Interviewer: The target is a thioredoxin domain-containing protein from Bacillota, and the starting design is a 72-residue minibinder.

Target: MKKLHNKEEMEQVITRPGIHMFLFTAPWCGDCLYIKPFLPELEKKYDDQMDFYEFDRDECLDLAIELGIMGIPSFVAYENGKQISSFISSLRKTKTEIEQYFDQTIEQGGNASC

Starting binder: PSYREHEEEFHKRMVARLAERIEEKGDPKLLKELKRVKRKMDSFTDEDWDNVHDNEEFMRDLARVIKKLKNN

Predicted starting complex, target first:
Amino acid sequence: MKKLHNKEEMEQVITRPGIHMFLFTAPWCGDCLYIKPFLPELEKKYDDQMDFYEFDRDECLDLAIELGIMGIPSFVAYENGKQISSFISSLRKTKTEIEQYFDQTIEQGGNASC
Amino acid sequence: PSYREHEEEFHKRMVARLAERIEEKGDPKLLKELKRVKRKMDSFTDEDWDNVHDNEEFMRDLARVIKKLKNN
């Protein structure tokens, strides 16, 4: 998963076509470590429908404020420069819950190119 | 640093940054709301910080301030 460091890098990404999925984590976060082993499998499974990026919540305070990121791990998705979905909480997220969130995001994005 | 120290630092930084942004917009009513949230946070014990995301009132009040700032 490609790591980003600031809002400007995010803005460059969200101007591109397609669905852009952003994950917020921190290295000390146990629930973030819980999802790490299955993230590569999910990235591969959804590779043709979205791309993936990671932010450190504590390094990106202003961005976390703007997106309402207080709990981690959390996800926000963008399409056509606009936020289309989020999965924000401090709760541990299972692989199945993340897959369901990705599927719902794809449905909301309906106009993704073939 | 421990989980509670990381969360304490993050939320203190967030409240301070919110205060700066609200002052720049000149919204004294919203600044007063944030100061009430800050007074509650300033009284938090170590146990409060260990359970900060379970503190529904604090999390809701903070989220409301953020939402109001973004809508103005």

How does the binder sit?

Designer: Every structure and binding effect here is inferred by computation, not observed. Helix 1 supplies most of the interface. Its Tyr3, His6 and Glu7 gather around target Trp28, while Phe10, Arg13, Met14 and Arg17 lie along the target helix bearing Arg57, Leu61 and Ile65. His53, in helix 3, meets target Ser90, and helix 4 covers target Ile65, Glu66 and Met70. This is our first template, the running best against which a variant is judged.

Interviewer: What do the binder mutations E7F and F10L do?

Designer: Glu7 touches target Trp28 and forms a salt bridge with Arg57; Phe10 rests against target Arg57, Leu61 and Ala64. Computed binding goes down sharply, and no reliable pose emerges. Losing the charge pair, the ring at position 10, or both could be responsible.

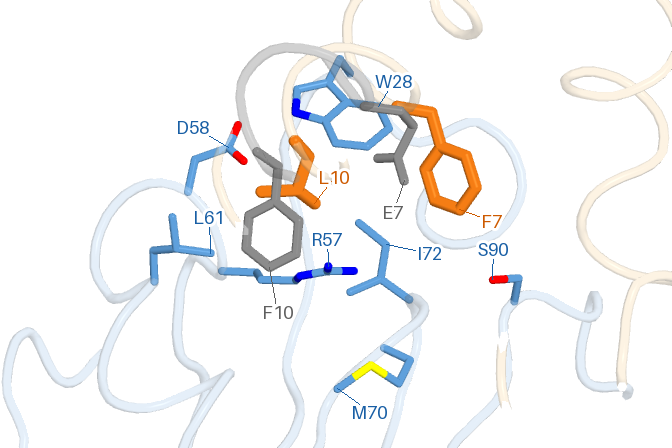
E7F and F10L near target Trp28, Arg57 and Leu61, with old side chains gray, new ones orange and target residues blue. The close-ups each come from a single predicted structure, whose polar contacts are dashed; some don't hold up in repeat predictions, and the text doesn't count them.

Interviewer: What about E9A, H11F and E23R?

Designer: All three sit in helix 1 without lasting target contact. The modelled interaction gets much stronger, and this becomes the template. Of the new residues, only Phe11 reaches the target, at Met70. An aromatic ring suits methionine's greasy side chain, making that a plausible cause, though the mutations aren't separated.

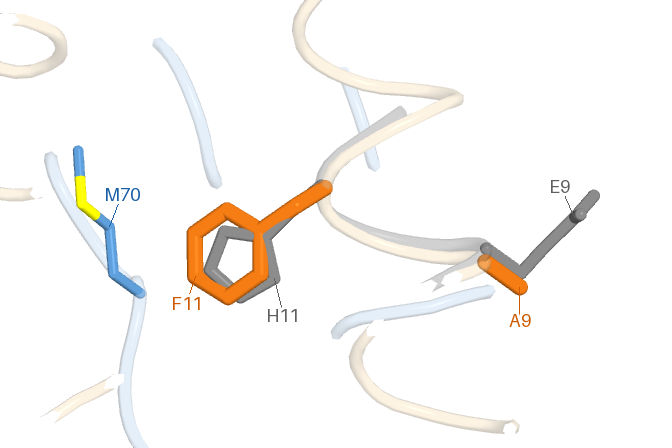
H11F and E9A with target Met70.

Interviewer: And K32A with M41A, in helix 2?

Designer: Neither original residue engages the target. Computed binding is essentially unchanged, so the template stays. The alanines also remain off the interface, which probably explains the tolerance.

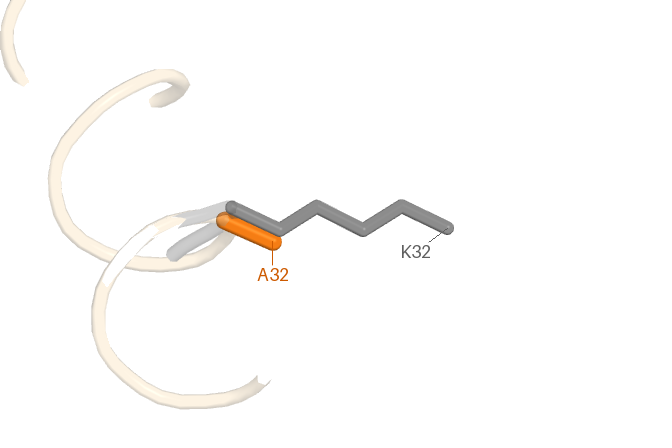
K32A, with no target residue close enough to draw.

Interviewer: How do R4G and S43A fare?

Designer: Arg4 in helix 1 and Ser43 in helix 2 have no persistent target partner. The variant ranks better and becomes the template, keeping E9A, H11F and E23R. Neither replacement gains a partner, so the contacts don't explain the improvement.

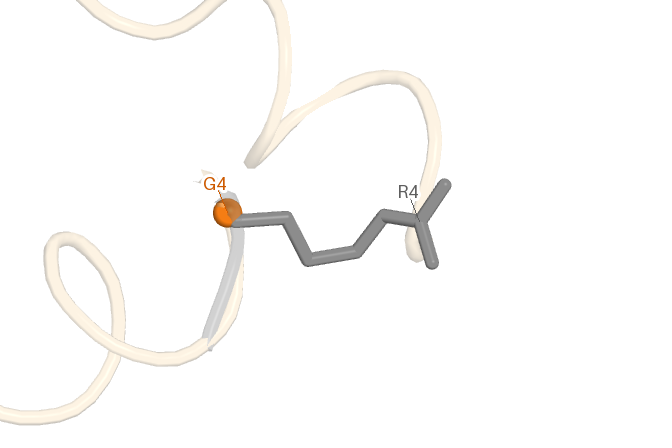
R4G, with no target residue nearby.

Interviewer: What happens with K32A, K40L and K67R?

Designer: These lysines, in helices 2 and 4, lie outside the interface. The modelled interaction stays about the same, and the mutations aren't kept. Their replacements don't engage the target either.

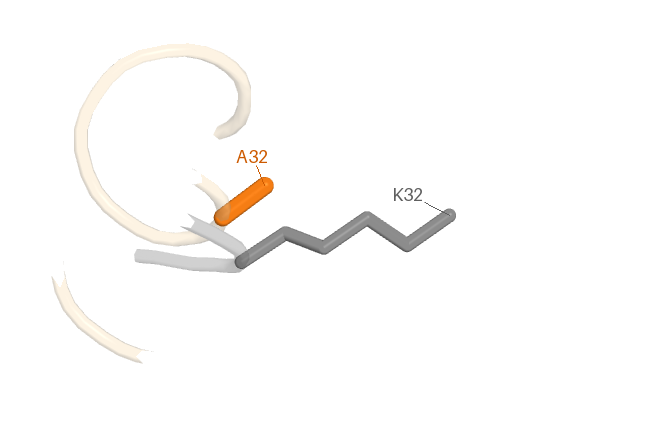
K32A, with no target residue in drawing range.

Interviewer: Suppose the mutations are Y3T, R17I and A63T.

Designer: Tyr3 leans on target Trp28. Arg17 lies across target Leu61 and Ile65 and pairs with Asp62, while Ala63, in helix 4, grazes target Met70. The combination is predicted to destabilize the complex. The threonines keep their predecessors' partners, but Ile17 retains only the hydrophobic ones. The missing salt bridge is a likely cost.

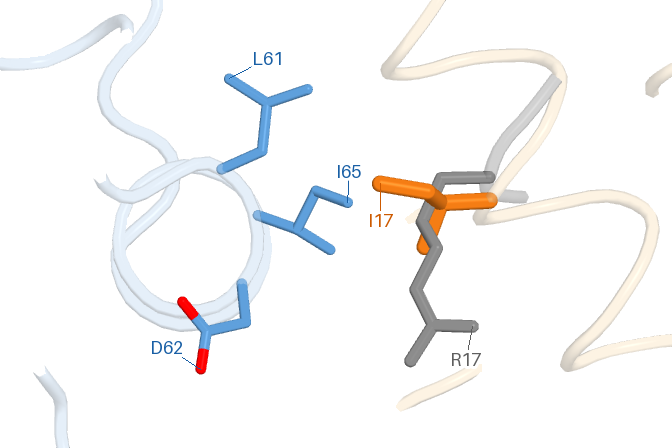
R17I beside target Leu61, Asp62 and Ile65.

Interviewer: What about E7G, L18F and R21K, all in helix 1?

Designer: Glu7 pairs with target Arg57, Leu18 contacts target Ile65, and Arg21 brushes target Asp62 and Ile65. This ranks far worse. The pose shifts: Gly7 loses contact, Phe18 meets target Gly68, and Lys21 hydrogen-bonds to the backbone of target Glu66. Binder Arg13 trades target Asp58 and Leu61 for Asp62. Removing an anchor while adding bulk farther along may displace the helix.

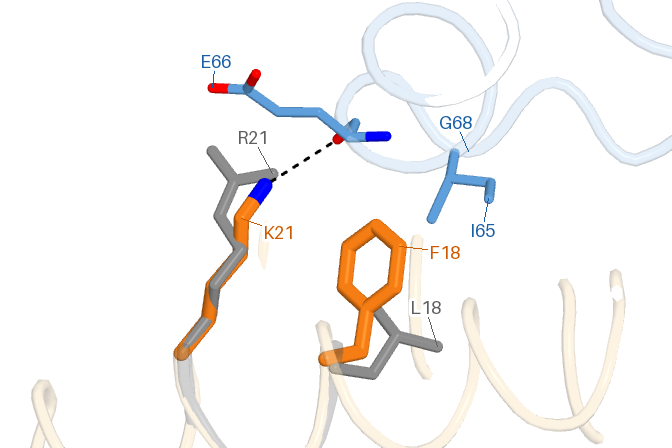
L18F and R21K near target Ile65, Glu66 and Gly68, with the old binder laid onto the new pose.

Interviewer: And M14L, K32E and H53F?

Designer: Met14 touches target Ile65, His53 touches target Ser90, and Lys32 has no partner. Computed binding goes down steeply. Leu14 adds target Leu61 and Met70, Phe53 adds target Met70 and Gly71, and Glu32 stays clear. However, binder Phe10 loses target Ala64, so the extra contacts may come at the expense of its fit.

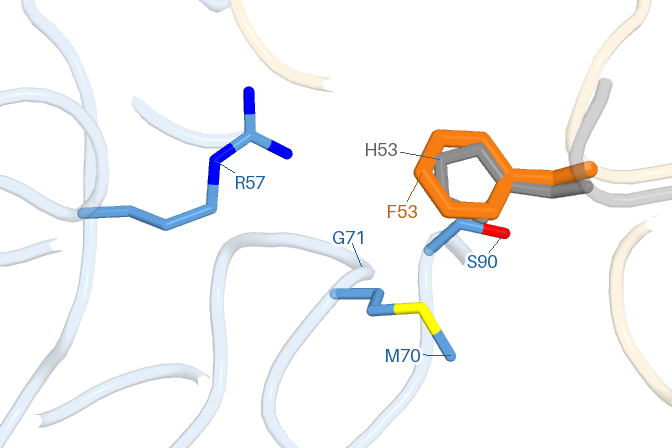
H53F beside target Met70, Gly71 and Ser90.

Interviewer: What follows from R17M, M59Q and L62R?

Designer: Arg17 supplies the salt bridge to target Asp62, and Met59 and Leu62, in helix 4, cover target Met70. The modelled interaction gets much weaker. Met17 cannot form that bridge, Gln59 disengages, and Arg62 puts a charged side chain against the target methionine. Poorer chemical matching at both sites probably outweighs a new bridge from binder Arg21 to target Glu66.

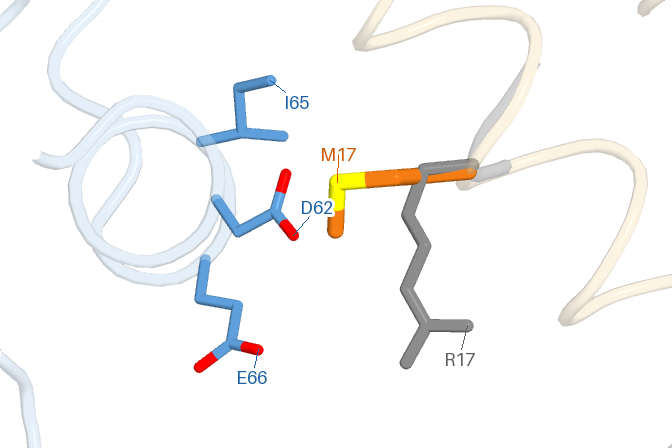
R17M near target Asp62, Ile65 and Glu66, with the old binder laid onto the new pose.

Interviewer: How about E7R with F10Y?

Designer: Both original residues meet target Arg57, and Phe10 also reaches target Leu61 and Ala64. The pair is predicted to destabilize the complex greatly. Arg7 finds no partner, plausibly repelled by the target arginine. Tyr10 hydrogen-bonds to the backbone of target Ile69 but loses Ala64, so its hydroxyl may unseat the ring.

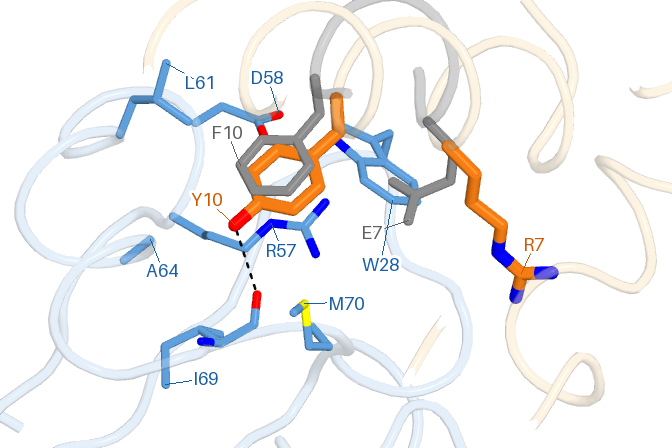
E7R and F10Y with target Arg57, Leu61, Ala64 and Ile69.

Interviewer: What do T45L and H53F give?

Designer: Thr45 is in a loop off the interface, and His53 sits against target Ser90. The variant ranks worse. Leu45 stays unengaged, while Phe53 again adds target Met70 and Gly71. The contacts offer no clear explanation, although polar histidine may suit this spot better.

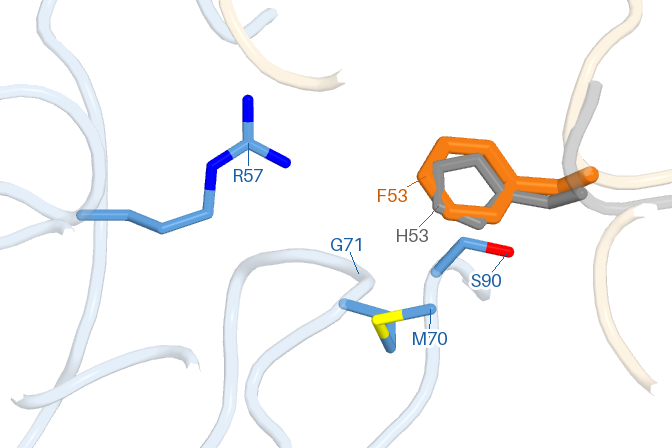
H53F with target Arg57, Met70, Gly71 and Ser90.

Interviewer: And H53M with M59L?

Designer: His53 meets target Ser90, and Met59 meets target Met70. Computed binding goes down. Both contacts survive, and Met53 also reaches target Met70. This fits a preference for histidine at 53, but leucine's branched shape at 59 could matter too.

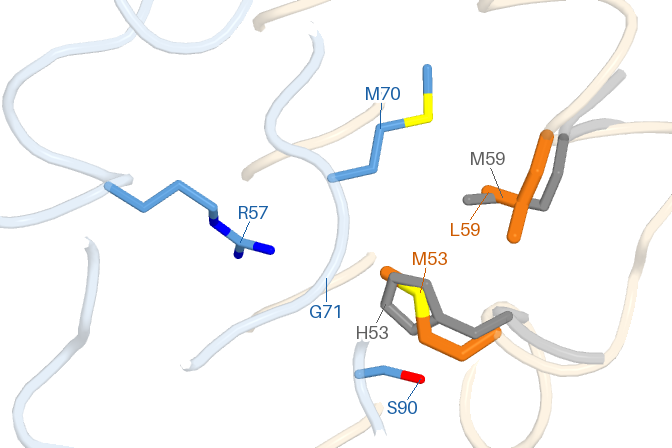
H53M and M59L near target Met70 and Ser90.

Interviewer: What is the effect of H6S and E7D?

Designer: His6 rests on target Trp28, and Glu7 bridges to target Arg57. The modelled interaction gets far weaker. Ser6 loses contact, Asp7 only skims target Ser90, and binder Phe10 leaves target Ala64. Aspartate keeps the charge but is one carbon shorter, suggesting the bridge needs glutamate's reach.

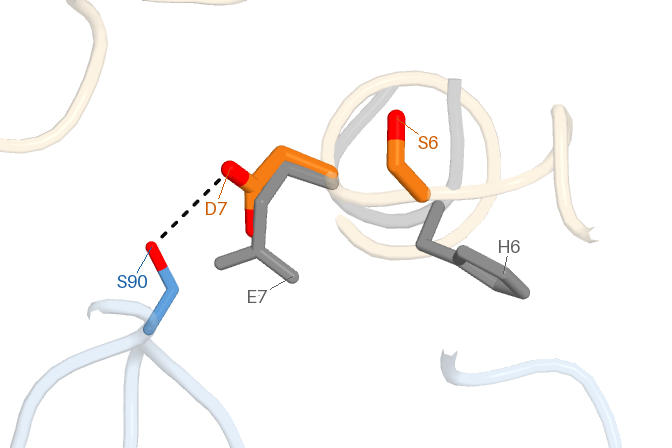
H6S and E7D with target Ser90, the old binder laid onto the new pose.

Interviewer: Consider E7I, M14I and M59L.

Designer: The original residues contact target Arg57, Ile65 and Met70, respectively. This variant ranks worse. Ile7 settles against target Trp28 and Ile14 against target Leu61 and Ile65, but binder Leu59 and Leu62 both lose hold of target Met70. The new packing apparently doesn't repay that loss and the broken Arg57 bridge.

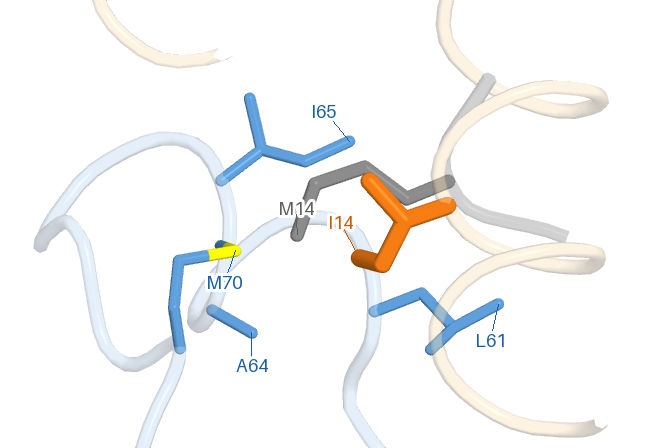
M14I among target Leu61, Ala64, Ile65 and Met70.

Interviewer: What about F10D and I66K?

Designer: Phe10 lies against target Arg57, Leu61 and Ala64, and Ile66, in helix 4, against target Ile65. Computed binding goes down drastically, with no dependable placement of the binder. Both mutations put charges against largely nonpolar surface, where shedding their water is probably costly.

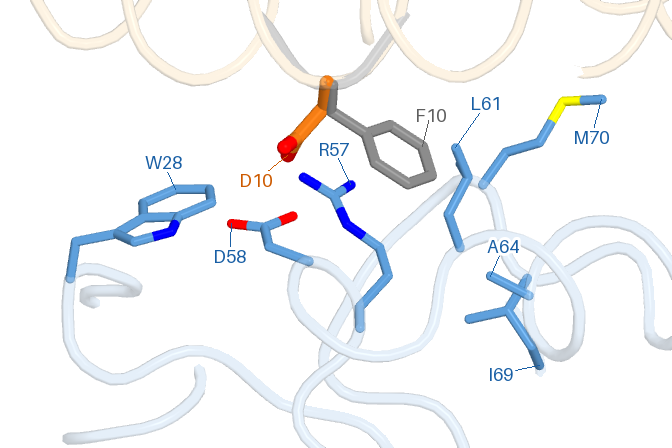
F10D near target Arg57, Leu61 and Ala64, with the variant laid onto the template's pose.

Interviewer: And F10E with R21N?

Designer: Phe10 fills that same patch, whereas Arg21 only brushes target Asp62 and Ile65. The variant ranks far worse, and its pose is too uncertain to assign contacts. Even with target Arg57 nearby, an acid seems a poor substitute for the ring.

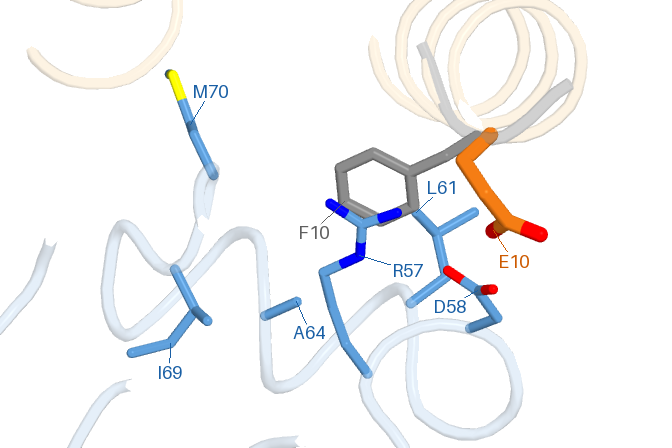
F10E near target Arg57, Asp58 and Leu61, with the variant laid onto the template's pose.

Interviewer: How do E7Q and F10D compare with the template?

Designer: Glu7 and Phe10 both engage target Arg57, by charge and by packing. The mutations are predicted to destabilize the complex severely, leaving no trustworthy pose. Glutamine keeps the length without the charge, and aspartate removes the hydrophobic surface, so both holds probably suffer.

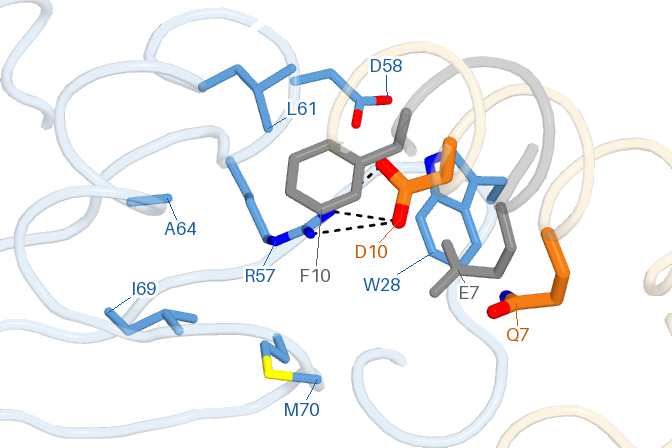
E7Q and F10D with target Trp28, Arg57, Leu61 and Ala64.

Interviewer: What happens with F10W, R13D and M14F?

Designer: Phe10 and Arg13 share target Leu61, Arg13 hydrogen-bonds to the backbone of target Asp58, and Met14 touches target Ile65. The modelled interaction gets much weaker. Both larger rings spread onto target Met70, but Asp13 loses the hydrogen bond and scarcely reaches target Leu61. Crowding may contribute, as may placing an acid near target Asp58 and Asp62.

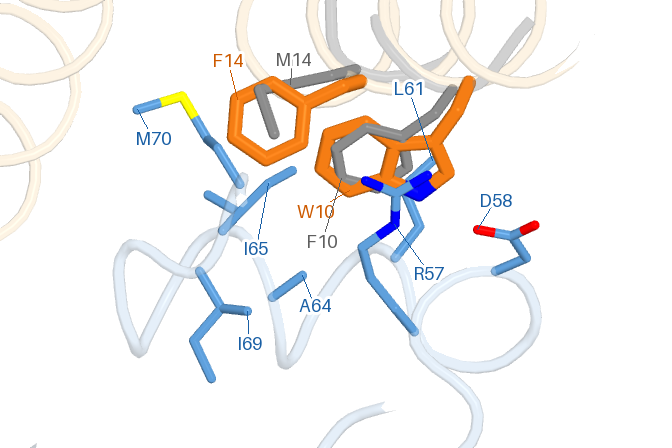
F10W and M14F with target Leu61, Ala64, Ile65 and Met70.

Interviewer: And F10S, M14F and L62F?

Designer: Phe10 covers target Arg57, Leu61 and Ala64, while Met14 and Leu62 meet target Ile65 and Met70, respectively. Computed binding goes down heavily, and the binder finds no convincing position. Rings added elsewhere apparently cannot make up for a small polar residue at 10, and may cause trouble themselves.

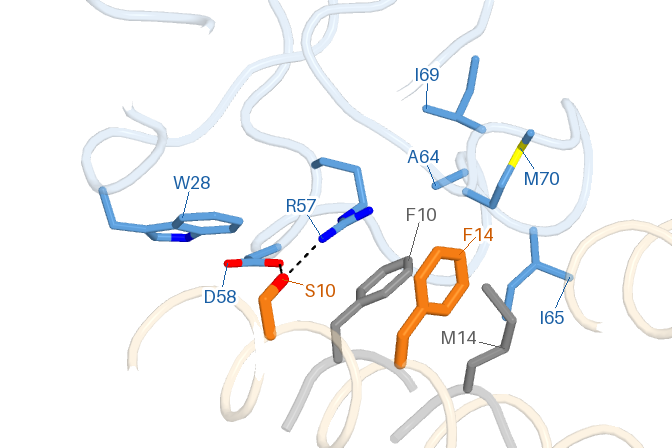
F10S and M14F with target Arg57, Ala64, Ile65 and Met70.

Interviewer: Which design comes out best overall?

Designer: The template carrying R4G, E9A, H11F, E23R and S43A. It ranks far better than the start, and its interface is predicted with confidence.

Final binder: PSYGEHEEAFFKRMVARLAERIREKGDPKLLKELKRVKRKMDAFTDEDWDNVHDNEEFMRDLARVIKKLKNN

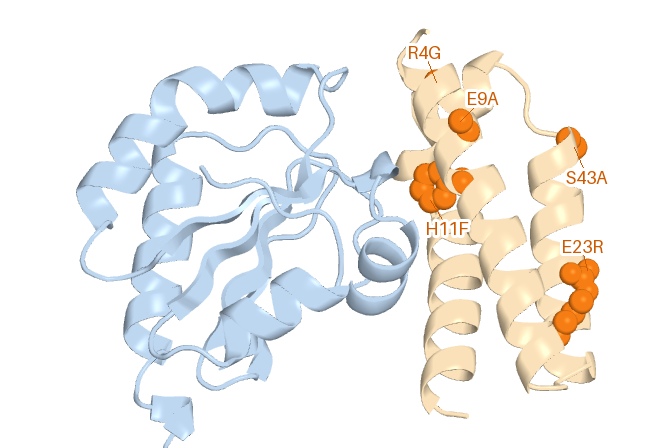
The whole final complex, with the target pale blue, the binder pale orange and side chains that differ from the start as orange spheres.

Interviewer: So what does this target want from a binder?

Designer: The predictions favor a hydrophobic center with polar anchors around it. Phe10 fits against target Arg57, Leu61 and Ala64. Phe11, Met59 and Leu62 surround target Met70, while Met14, Leu18 and Ile66 cover target Ile65. The favored anchors are long and charged: Glu7 for target Arg57, Arg17 for target Asp62, and Arg13 and Lys70 for the backbones of target Asp58 and Glu66. At the edges, the rings of Tyr3 and His6 meet target Trp28, and His53 meets target Ser90.

The predictions disfavor replacing Phe10, shortening or neutralizing Glu7 or reversing its charge, making positions 17 or 53 hydrophobic, and putting charges into the nonpolar center. Because the mutations come in groups, each preference is an inference. Extra contacts alone are a poor guide: both predicted gains leave the original interface residues in place and change positions that had no lasting hold on the target.